Edits to a minibinder against a group II intron maturase-specific domain

The target is a group II intron maturase-specific domain-containing protein from Bacillota.

Target sequence: MSLLGVQQIGYGSVSNKAKKAMRQTIRDWRMNWRSNRTLEEIATKVNPVIRGWINYYGRFYKSEMHEVLKHMNRALVRWVQCKYKKLKRHQRCATHWLGKIAKRETKMFTHWQWGITPPTG

Starting binder: MSEEEEEEEEEAEKAMRKLRKYLREVKQELKNGNVEEARQLMALVYGQANRLRSMGHPNKELIREAERLDREIDRRLAQ

Predicted complex (target, then binder):
Amino acid sequence: MSLLGVQQIGYGSVSNKAKKAMRQTIRDWRMNWRSNRTLEEIATKVNPVIRGWINYYGRFYKSEMHEVLKHMNRALVRWVQCKYKKLKRHQRCATHWLGKIAKRETKMFTHWQWGITPPTG
Amino acid sequence: MSEEEEEEEEEAEKAMRKLRKYLREVKQELKNGNVEEARQLMALVYGQANRLRSMGHPNKELIREAERLDREIDRRLAQ
């Protein structure tokens, strides 16, 4: 009869497995090692994966998908910091730089089109 | 064979291994009665399937399997 029984049945493990796998996939892309590629080249390779996630997971688990896609933006900020020496130690500035790109070229990444962009400051 | 062709083949093989892995996990969750978890894992299946299609390496057998699992999940969630 306790509310405690409800809290233990599958809620955390069900929602965490897919989200953890998505975050690990983003980490495995090693954005900080891809500074010799343009953002367009990166987007071409990752957009199909992200589109698959959004089309299936985003309809049922919207807030969780937002969390994963914010993690993707943070990975892209690390790419910016590895690409541009002036920004290497300036994460906020790198984030705002990327946010300006996302505002100008929103269609470049699928998740930007979906509404998850870095802040512009 | 160029370095770009070798890298593309390695990426396709990696995506294929992940696709097979996620399909196995979906099937295991369905056998265990965890239909909601299976539904969430299908997102990972479609992510890798889309990756393979964009690289020109679709696998019709695995895509048909994914579609069968998707229909089974929908059926079981509908009651």

All structures and binding effects here are computed predictions, not experimental results.

The first trial is L41W, in binder helix 2, where the leucine rests against target A18. Predicted binding is greatly improved, and this becomes the working design. The tryptophan spans target K17, A18 and A21. Small alanines probably leave room for a broad ring, which buries more surface than leucine can.

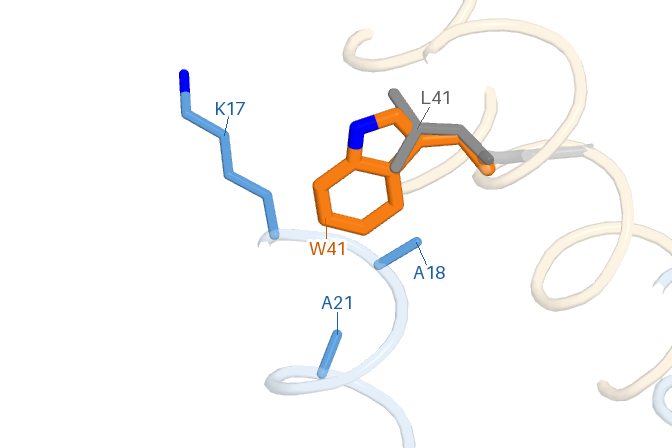
L41W beside target K17, A18 and A21, with the old side chain gray, the new one orange and target residues blue. Here and below, any dashes link polar atoms that lie close in one sampled model; the text follows the consensus of the predictions, so the two can differ.

Trial 2 is N50G. This helix 2 asparagine touches target P48 and hydrogen bonds to its backbone. The edit is predicted to diminish binding sharply and is dropped. Glycine loses the hydrogen bond and most of the contact, and its flexibility may also weaken the helix.

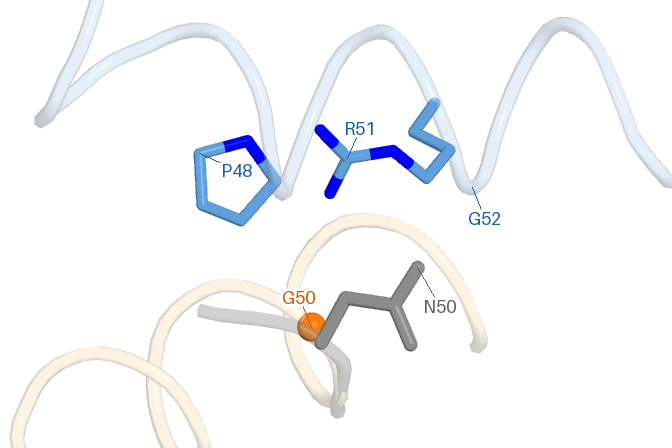
N50G with target P48, R51 and G52.

Trial 3, G47Q, replaces a helix 2 glycine that grazes target P48, V49, G52 and W53. The variant is expected to be a much weaker binder and is discarded. It cannot be placed reliably on the target, probably because the helix passes too close here to fit a glutamine.

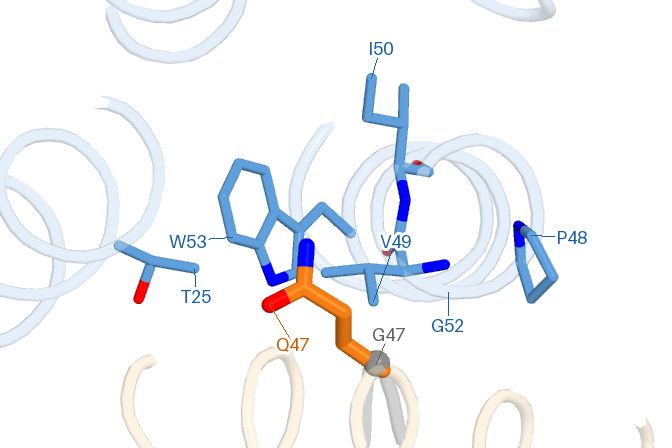
G47Q overlaid on the earlier pose, near target P48, V49, G52 and W53.

Trial 4 combines Y22I/E36N/Y46R. Binder Y22, in helix 1, brushes target T25, while in helix 2, E36 hydrogen bonds to target Y61 and Y46 lies against target Y56. The combination is far inferior by the score and is not kept. Its pose is uncertain. Losing aromatic packing or the glutamate's hydrogen bond could matter, but the edits cannot be separated.

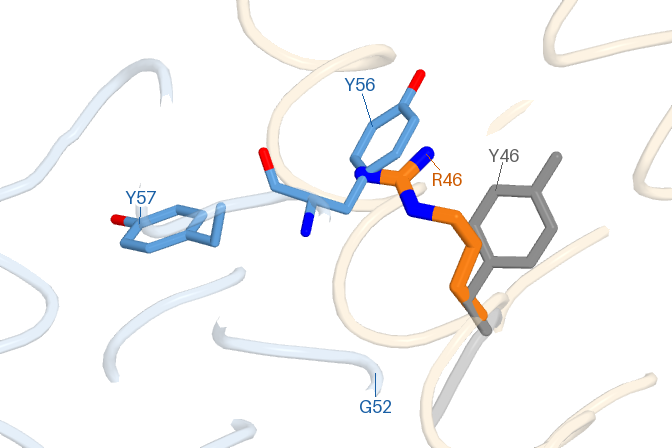
Y46R overlaid on the earlier pose, near target G52, Y56 and Y57.

Trial 5 is E36R/R39G. Both binder residues hydrogen bond to target Y61, and R39 also leans on target Y56 and F60. Predicted binding is heavily reduced, so the working design stands. No dependable pose emerges. Reversing one charge and removing the other side chain plausibly undoes the hold on this aromatic patch.

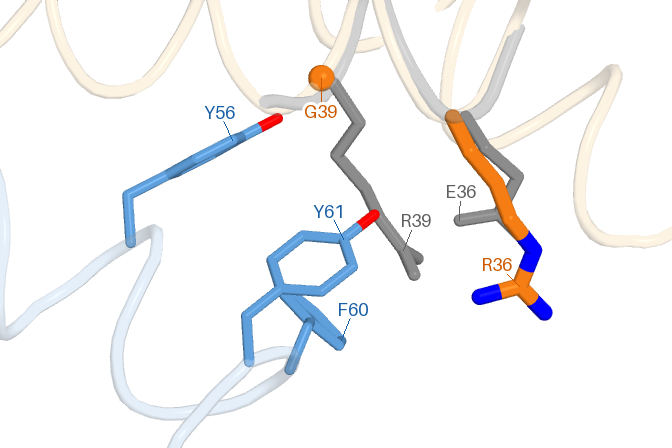
E36R/R39G overlaid on the earlier pose, with target Y56, F60 and Y61.

In trial 6, L44V/N50Y/D70A, binder L44 starts out against target A18, A21, M22 and W53, N50 against target P48, and D70, in helix 3, hydrogen bonded to target Y56. The variant is predicted to bind more weakly and is set aside. Valine no longer reaches A21 or W53, and alanine hardly meets Y56. The tyrosine covers target P48, R51 and G52 and hydrogen bonds to N55, but the losses from the shorter side chains may outweigh that.

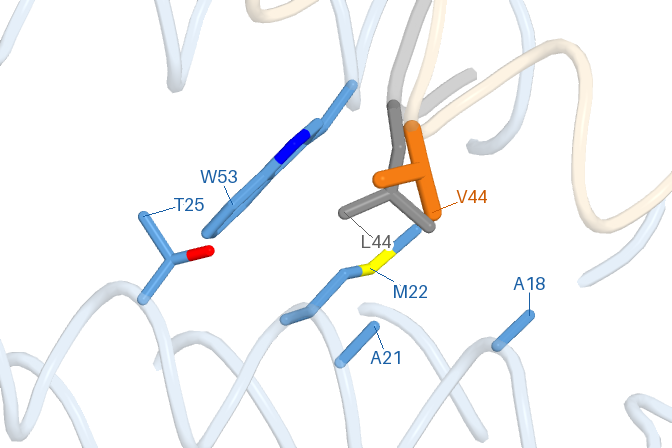
L44V among target A18, A21, M22 and W53.

Trial 7 is K18S/E37G/N50M. Binder K18, in helix 1, skims target T25 and D28, E37 in helix 2 skims target V14 through A18, and N50 bonds to the target's P48 backbone. Predicted binding is reduced, and the edits are dropped. Methionine touches target P48 and R51 without a hydrogen bond, while positions 18 and 37 lose most of their slight contact. Binder R51 also lets go of target K45, leaving several possible causes.

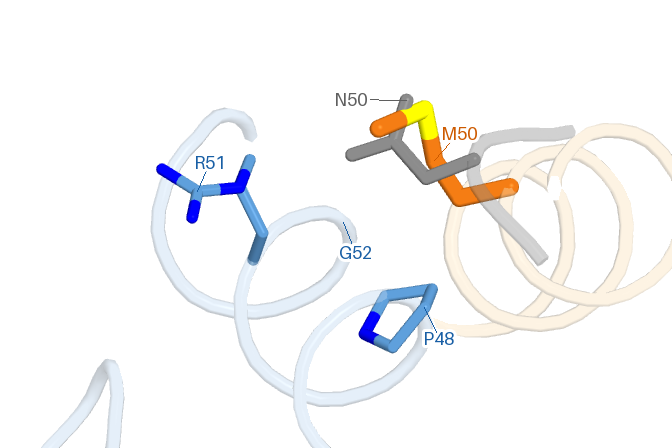
N50M with target P48, R51 and G52.

Trial 8 makes E37Y/R39Q/R51L, all in helix 2. Binder E37 lightly touches target V14 through A18, R39 engages target Y56, F60 and Y61, and R51 contacts target V49 and bonds to the K45 backbone. The set is predicted to diminish binding greatly and is not kept. The tyrosine reaches target Y11, V14 and S15, but glutamine retains only F60 and leucine only V49. The new contacts apparently fail to make up for those lost.

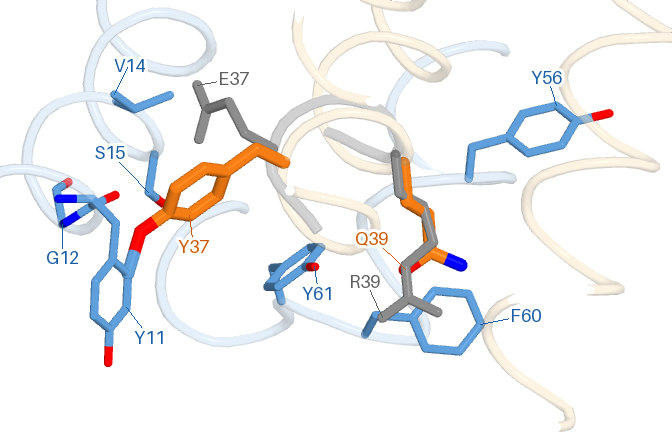
E37Y/R39Q with target Y11, V14, S15, Y56, F60 and Y61.

Trial 9 is Q40R/N50Y. Binder Q40, in helix 2, lies against target Y57 and Y61, and N50 bonds to the backbone of target P48. The pair is predicted to boost binding and joins the working design. Arginine keeps both tyrosine contacts and adds a hydrogen bond to Y57 and a salt bridge to target E64. The new tyrosine again spans target P48, R51 and G52 and bonds to N55. Either edit could help, and the arginine's long, charge-tipped chain seems well suited to rings with an acid nearby.

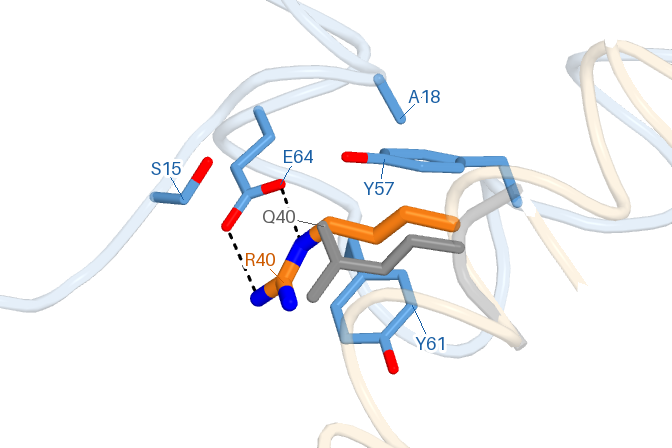
Q40R with target Y57, Y61 and E64.

Trial 10 is E11L/R40E/Y46F. Binder E11, in helix 1, has no lasting target contact, R40 pairs with target E64, and Y46 touches target G52 and Y56. Predicted binding is much reduced, and nothing is carried forward. Glutamate stays against target Y57 and Y61 but loses the hydrogen bond and salt bridge, phenylalanine keeps only Y56, and leucine stays clear of the target. Putting an acid near E64 is a likely cost, though it is not tested alone.

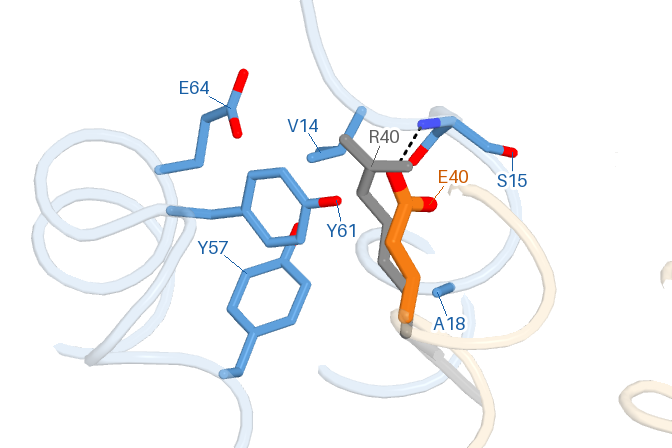
R40E near target S15, Y57, Y61 and E64.

Trial 11, A43V, changes a helix 2 alanine nestled against target Y56 and Y57. The variant is predicted to bind far more weakly and is discarded. Valine keeps those contacts and even adds target W53. Its branched side chain probably crowds a snug site, and it also suits a helix less well than alanine.

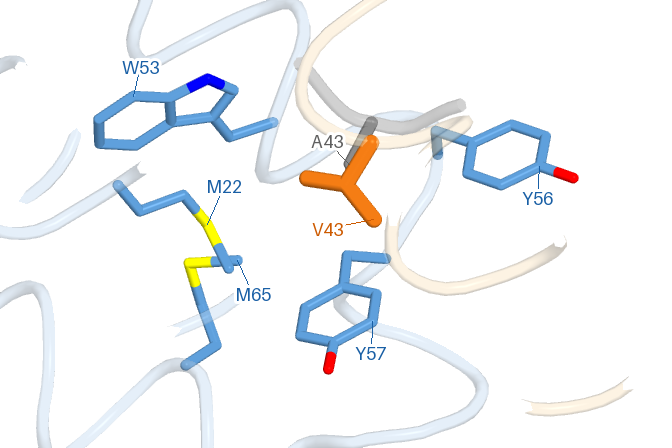
A43V among target W53, Y56 and Y57.

Trial 12 pairs E11G/Y46L. Binder E11 is away from the interface, and Y46 rests on target G52 and Y56. This design is far inferior by the score and is dropped. The model cannot settle on a pose. Leucine may be a poor substitute for a flat ring here, or glycine may loosen helix 1.

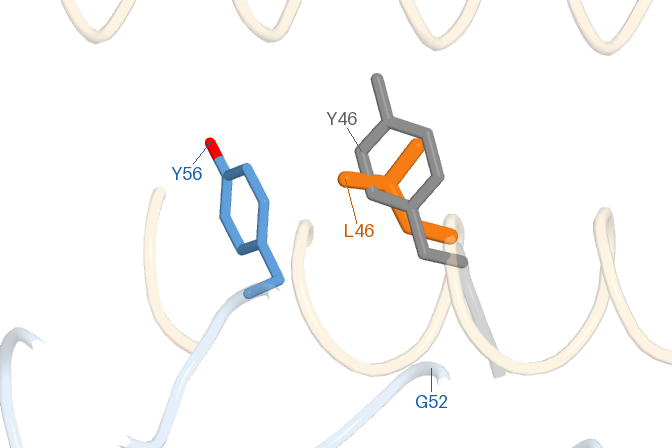
Y46L overlaid on the earlier pose, with target G52 and Y56.

Trial 13 is E37R/R40K. Binder E37 now touches target N16 and hydrogen bonds to the backbone of K17 and A18, while R40 engages target Y57, Y61 and E64. The result is expected to be a much weaker binder, so the working design stays. Its placement is unreliable. Arginine cannot accept backbone hydrogen bonds as glutamate does, and lysine lacks arginine's flat tip, so either edit could be responsible.

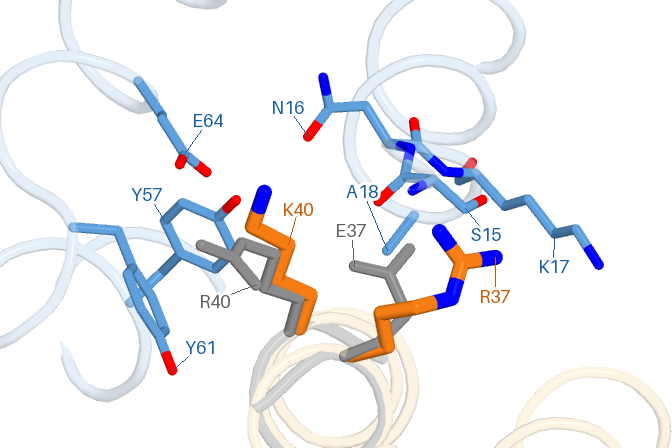
E37R/R40K overlaid on the earlier pose, with target N16, K17, A18, Y57, Y61 and E64.

Trial 14 is R51L/D70Y/D74M. Binder R51 touches target V49 and sits near the like charge of target K45. In helix 3, D70 hydrogen bonds to target Y56 and D74 makes no steady contact. Predicted binding is improved, and all three edits enter the working design. Leucine keeps V49, tyrosine lies against Y56, and methionine reaches target F60. Less repulsion and more hydrophobic burial could both contribute. R51L was also in the unsuccessful trial 8, so its own effect remains unclear.

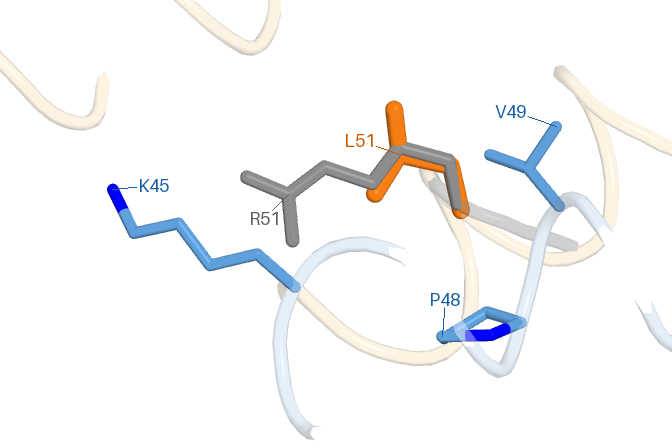
R51L with target K45, P48 and V49.

Trial 15 is R40N/Y70V/M74L. Binder R40 meets target Y57, Y61 and E64, Y70 meets target Y56, and M74 meets target F60. The variant is predicted to bind more weakly and is not kept. The binder shifts, with asparagine bonding to target Y57 and the S13 and S15 backbone, valine touching target V6, and leucine only grazing it. Binder E36 loses target Y61. The shorter side chains seem unable to hold the aromatic patch.

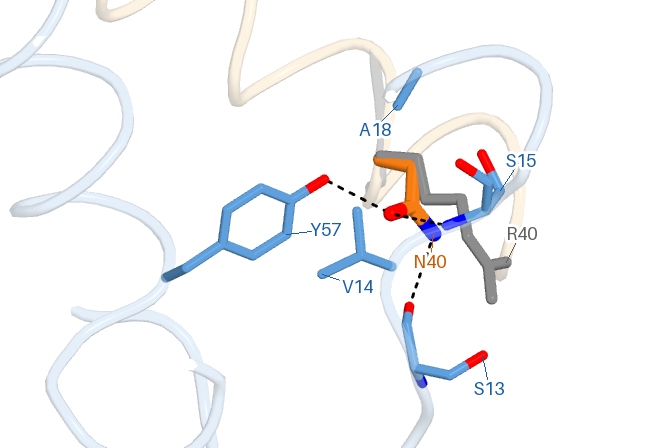
R40N, with the old binder overlaid on the new pose, near target S13, V14, S15 and Y57.

Trial 16 is L19M/Y70F. Binder L19, in helix 1, has no steady target contact, and Y70 rests on target Y56. Predicted binding is essentially unchanged, and the working design is retained. Methionine stays off the interface, while phenylalanine touches target Y56 and F60. This suggests that the hydroxyl at position 70 is dispensable.

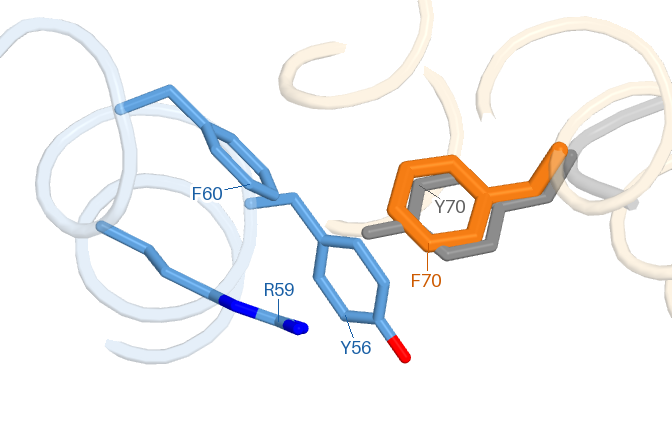
Y70F with target Y56, R59 and F60.

Trial 17, Y50N, reverts the tyrosine that covers target P48, R51 and G52 and bonds to N55. The two designs are about level by the score, and tyrosine stays. Asparagine recovers its hydrogen bond to the P48 backbone, apparently an equally good arrangement. That points to Q40R as the main gain in trial 9, although the background has changed since.

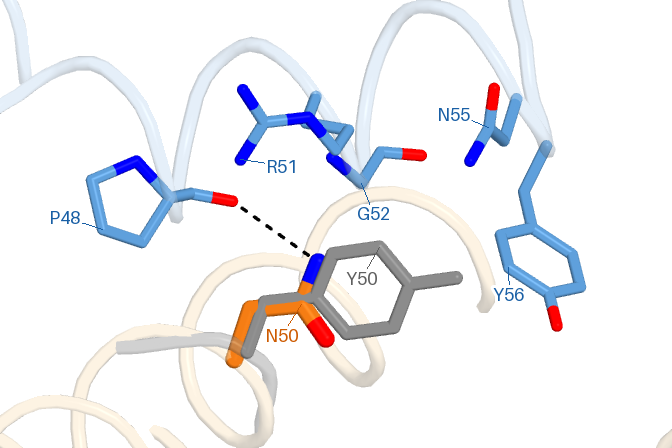
Y50N with target P48, R51, G52 and N55.

Trial 18 is E37Y/R40D/W41Y. Binder E37 bonds to the target's K17 and A18 backbone, R40 pairs with target E64, and W41 covers target K17, A18 and A21. These edits are predicted to diminish binding severely and are dropped. The pose moves, and binder E36 loses target Y61. Y37 touches K17 and A18 without hydrogen bonding, D40 lies by target V14 and S15, and Y41 scarcely reaches the alanines. Weakening several neighboring anchors together probably explains the drop.

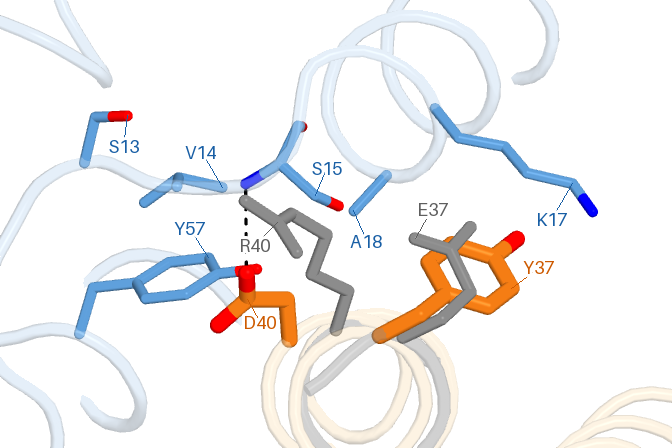
E37Y/R40D, with the old binder overlaid on the new pose, near target V14, S15, K17, A18 and Y57.

Trial 19 is R39S/R40S/L44A. Between them, the binder arginines contact target Y57, F60, Y61 and E64, while L44 sits against target A18, A21 and M22. The variant is far inferior by the score and is discarded. No trustworthy pose is found, plausibly because the small replacements give up both polar bonds and buried surface.

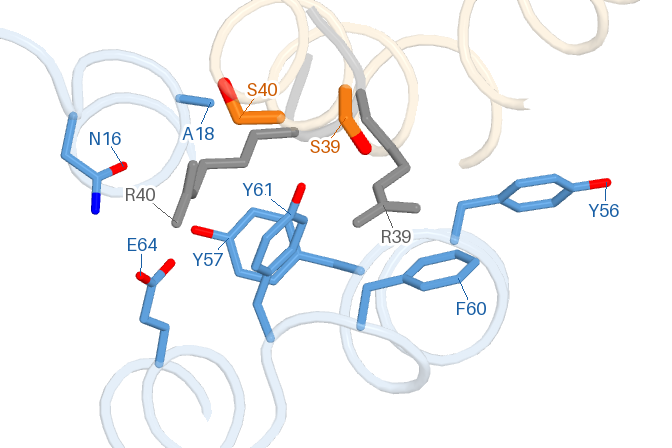
R39S/R40S overlaid on the earlier pose, with target Y57, F60, Y61 and E64.

The best design overall is the one from trial 14, carrying Q40R/W41 in the middle of helix 2 through the edits Q40R/L41W, along with N50Y/R51L/D70Y/D74M. It has a confidently modelled interface and is predicted to bind much more tightly than the starting binder.

Final binder: MSEEEEEEEEEAEKAMRKLRKYLREVKQELKNGNVEEARRWMALVYGQAYLLRSMGHPNKELIREAERLYREIMRRLAQ

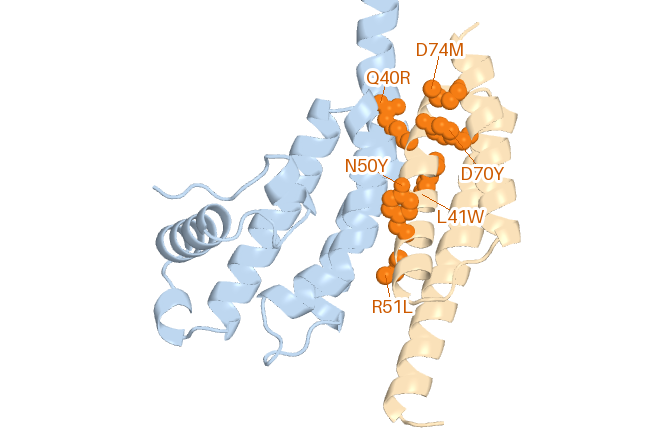
The final complex, with the target pale blue, the binder pale orange and side chains that differ from the start as orange spheres.

Against this target, the predictions favor an interface carried by binder helix 2. The clearest gain is tryptophan at 41, covering target K17, A18 and A21. Small residues are preferred at 43 and 47, where the helix runs close to the target, and position 50 takes either asparagine or tyrosine beside target P48.

With evidence mostly from combined edits, the predictions also favor arginine at 40 to reach target E64, glutamate at 36 and arginine at 39 around target Y61, and glutamate at 37 against the target's K17 and A18 backbone. The favored hydrophobic contacts are leucine at 44 against target M22, leucine at 51 against target V49, tyrosine at 46 and an aromatic ring at 70 against target Y56, and methionine at 74 against target F60. They argue against extra bulk at 43 or 47, glycine at 50, an acid at 40, and shortening the side chains at 39, 40 and 44, even when the replacements pick up contacts elsewhere.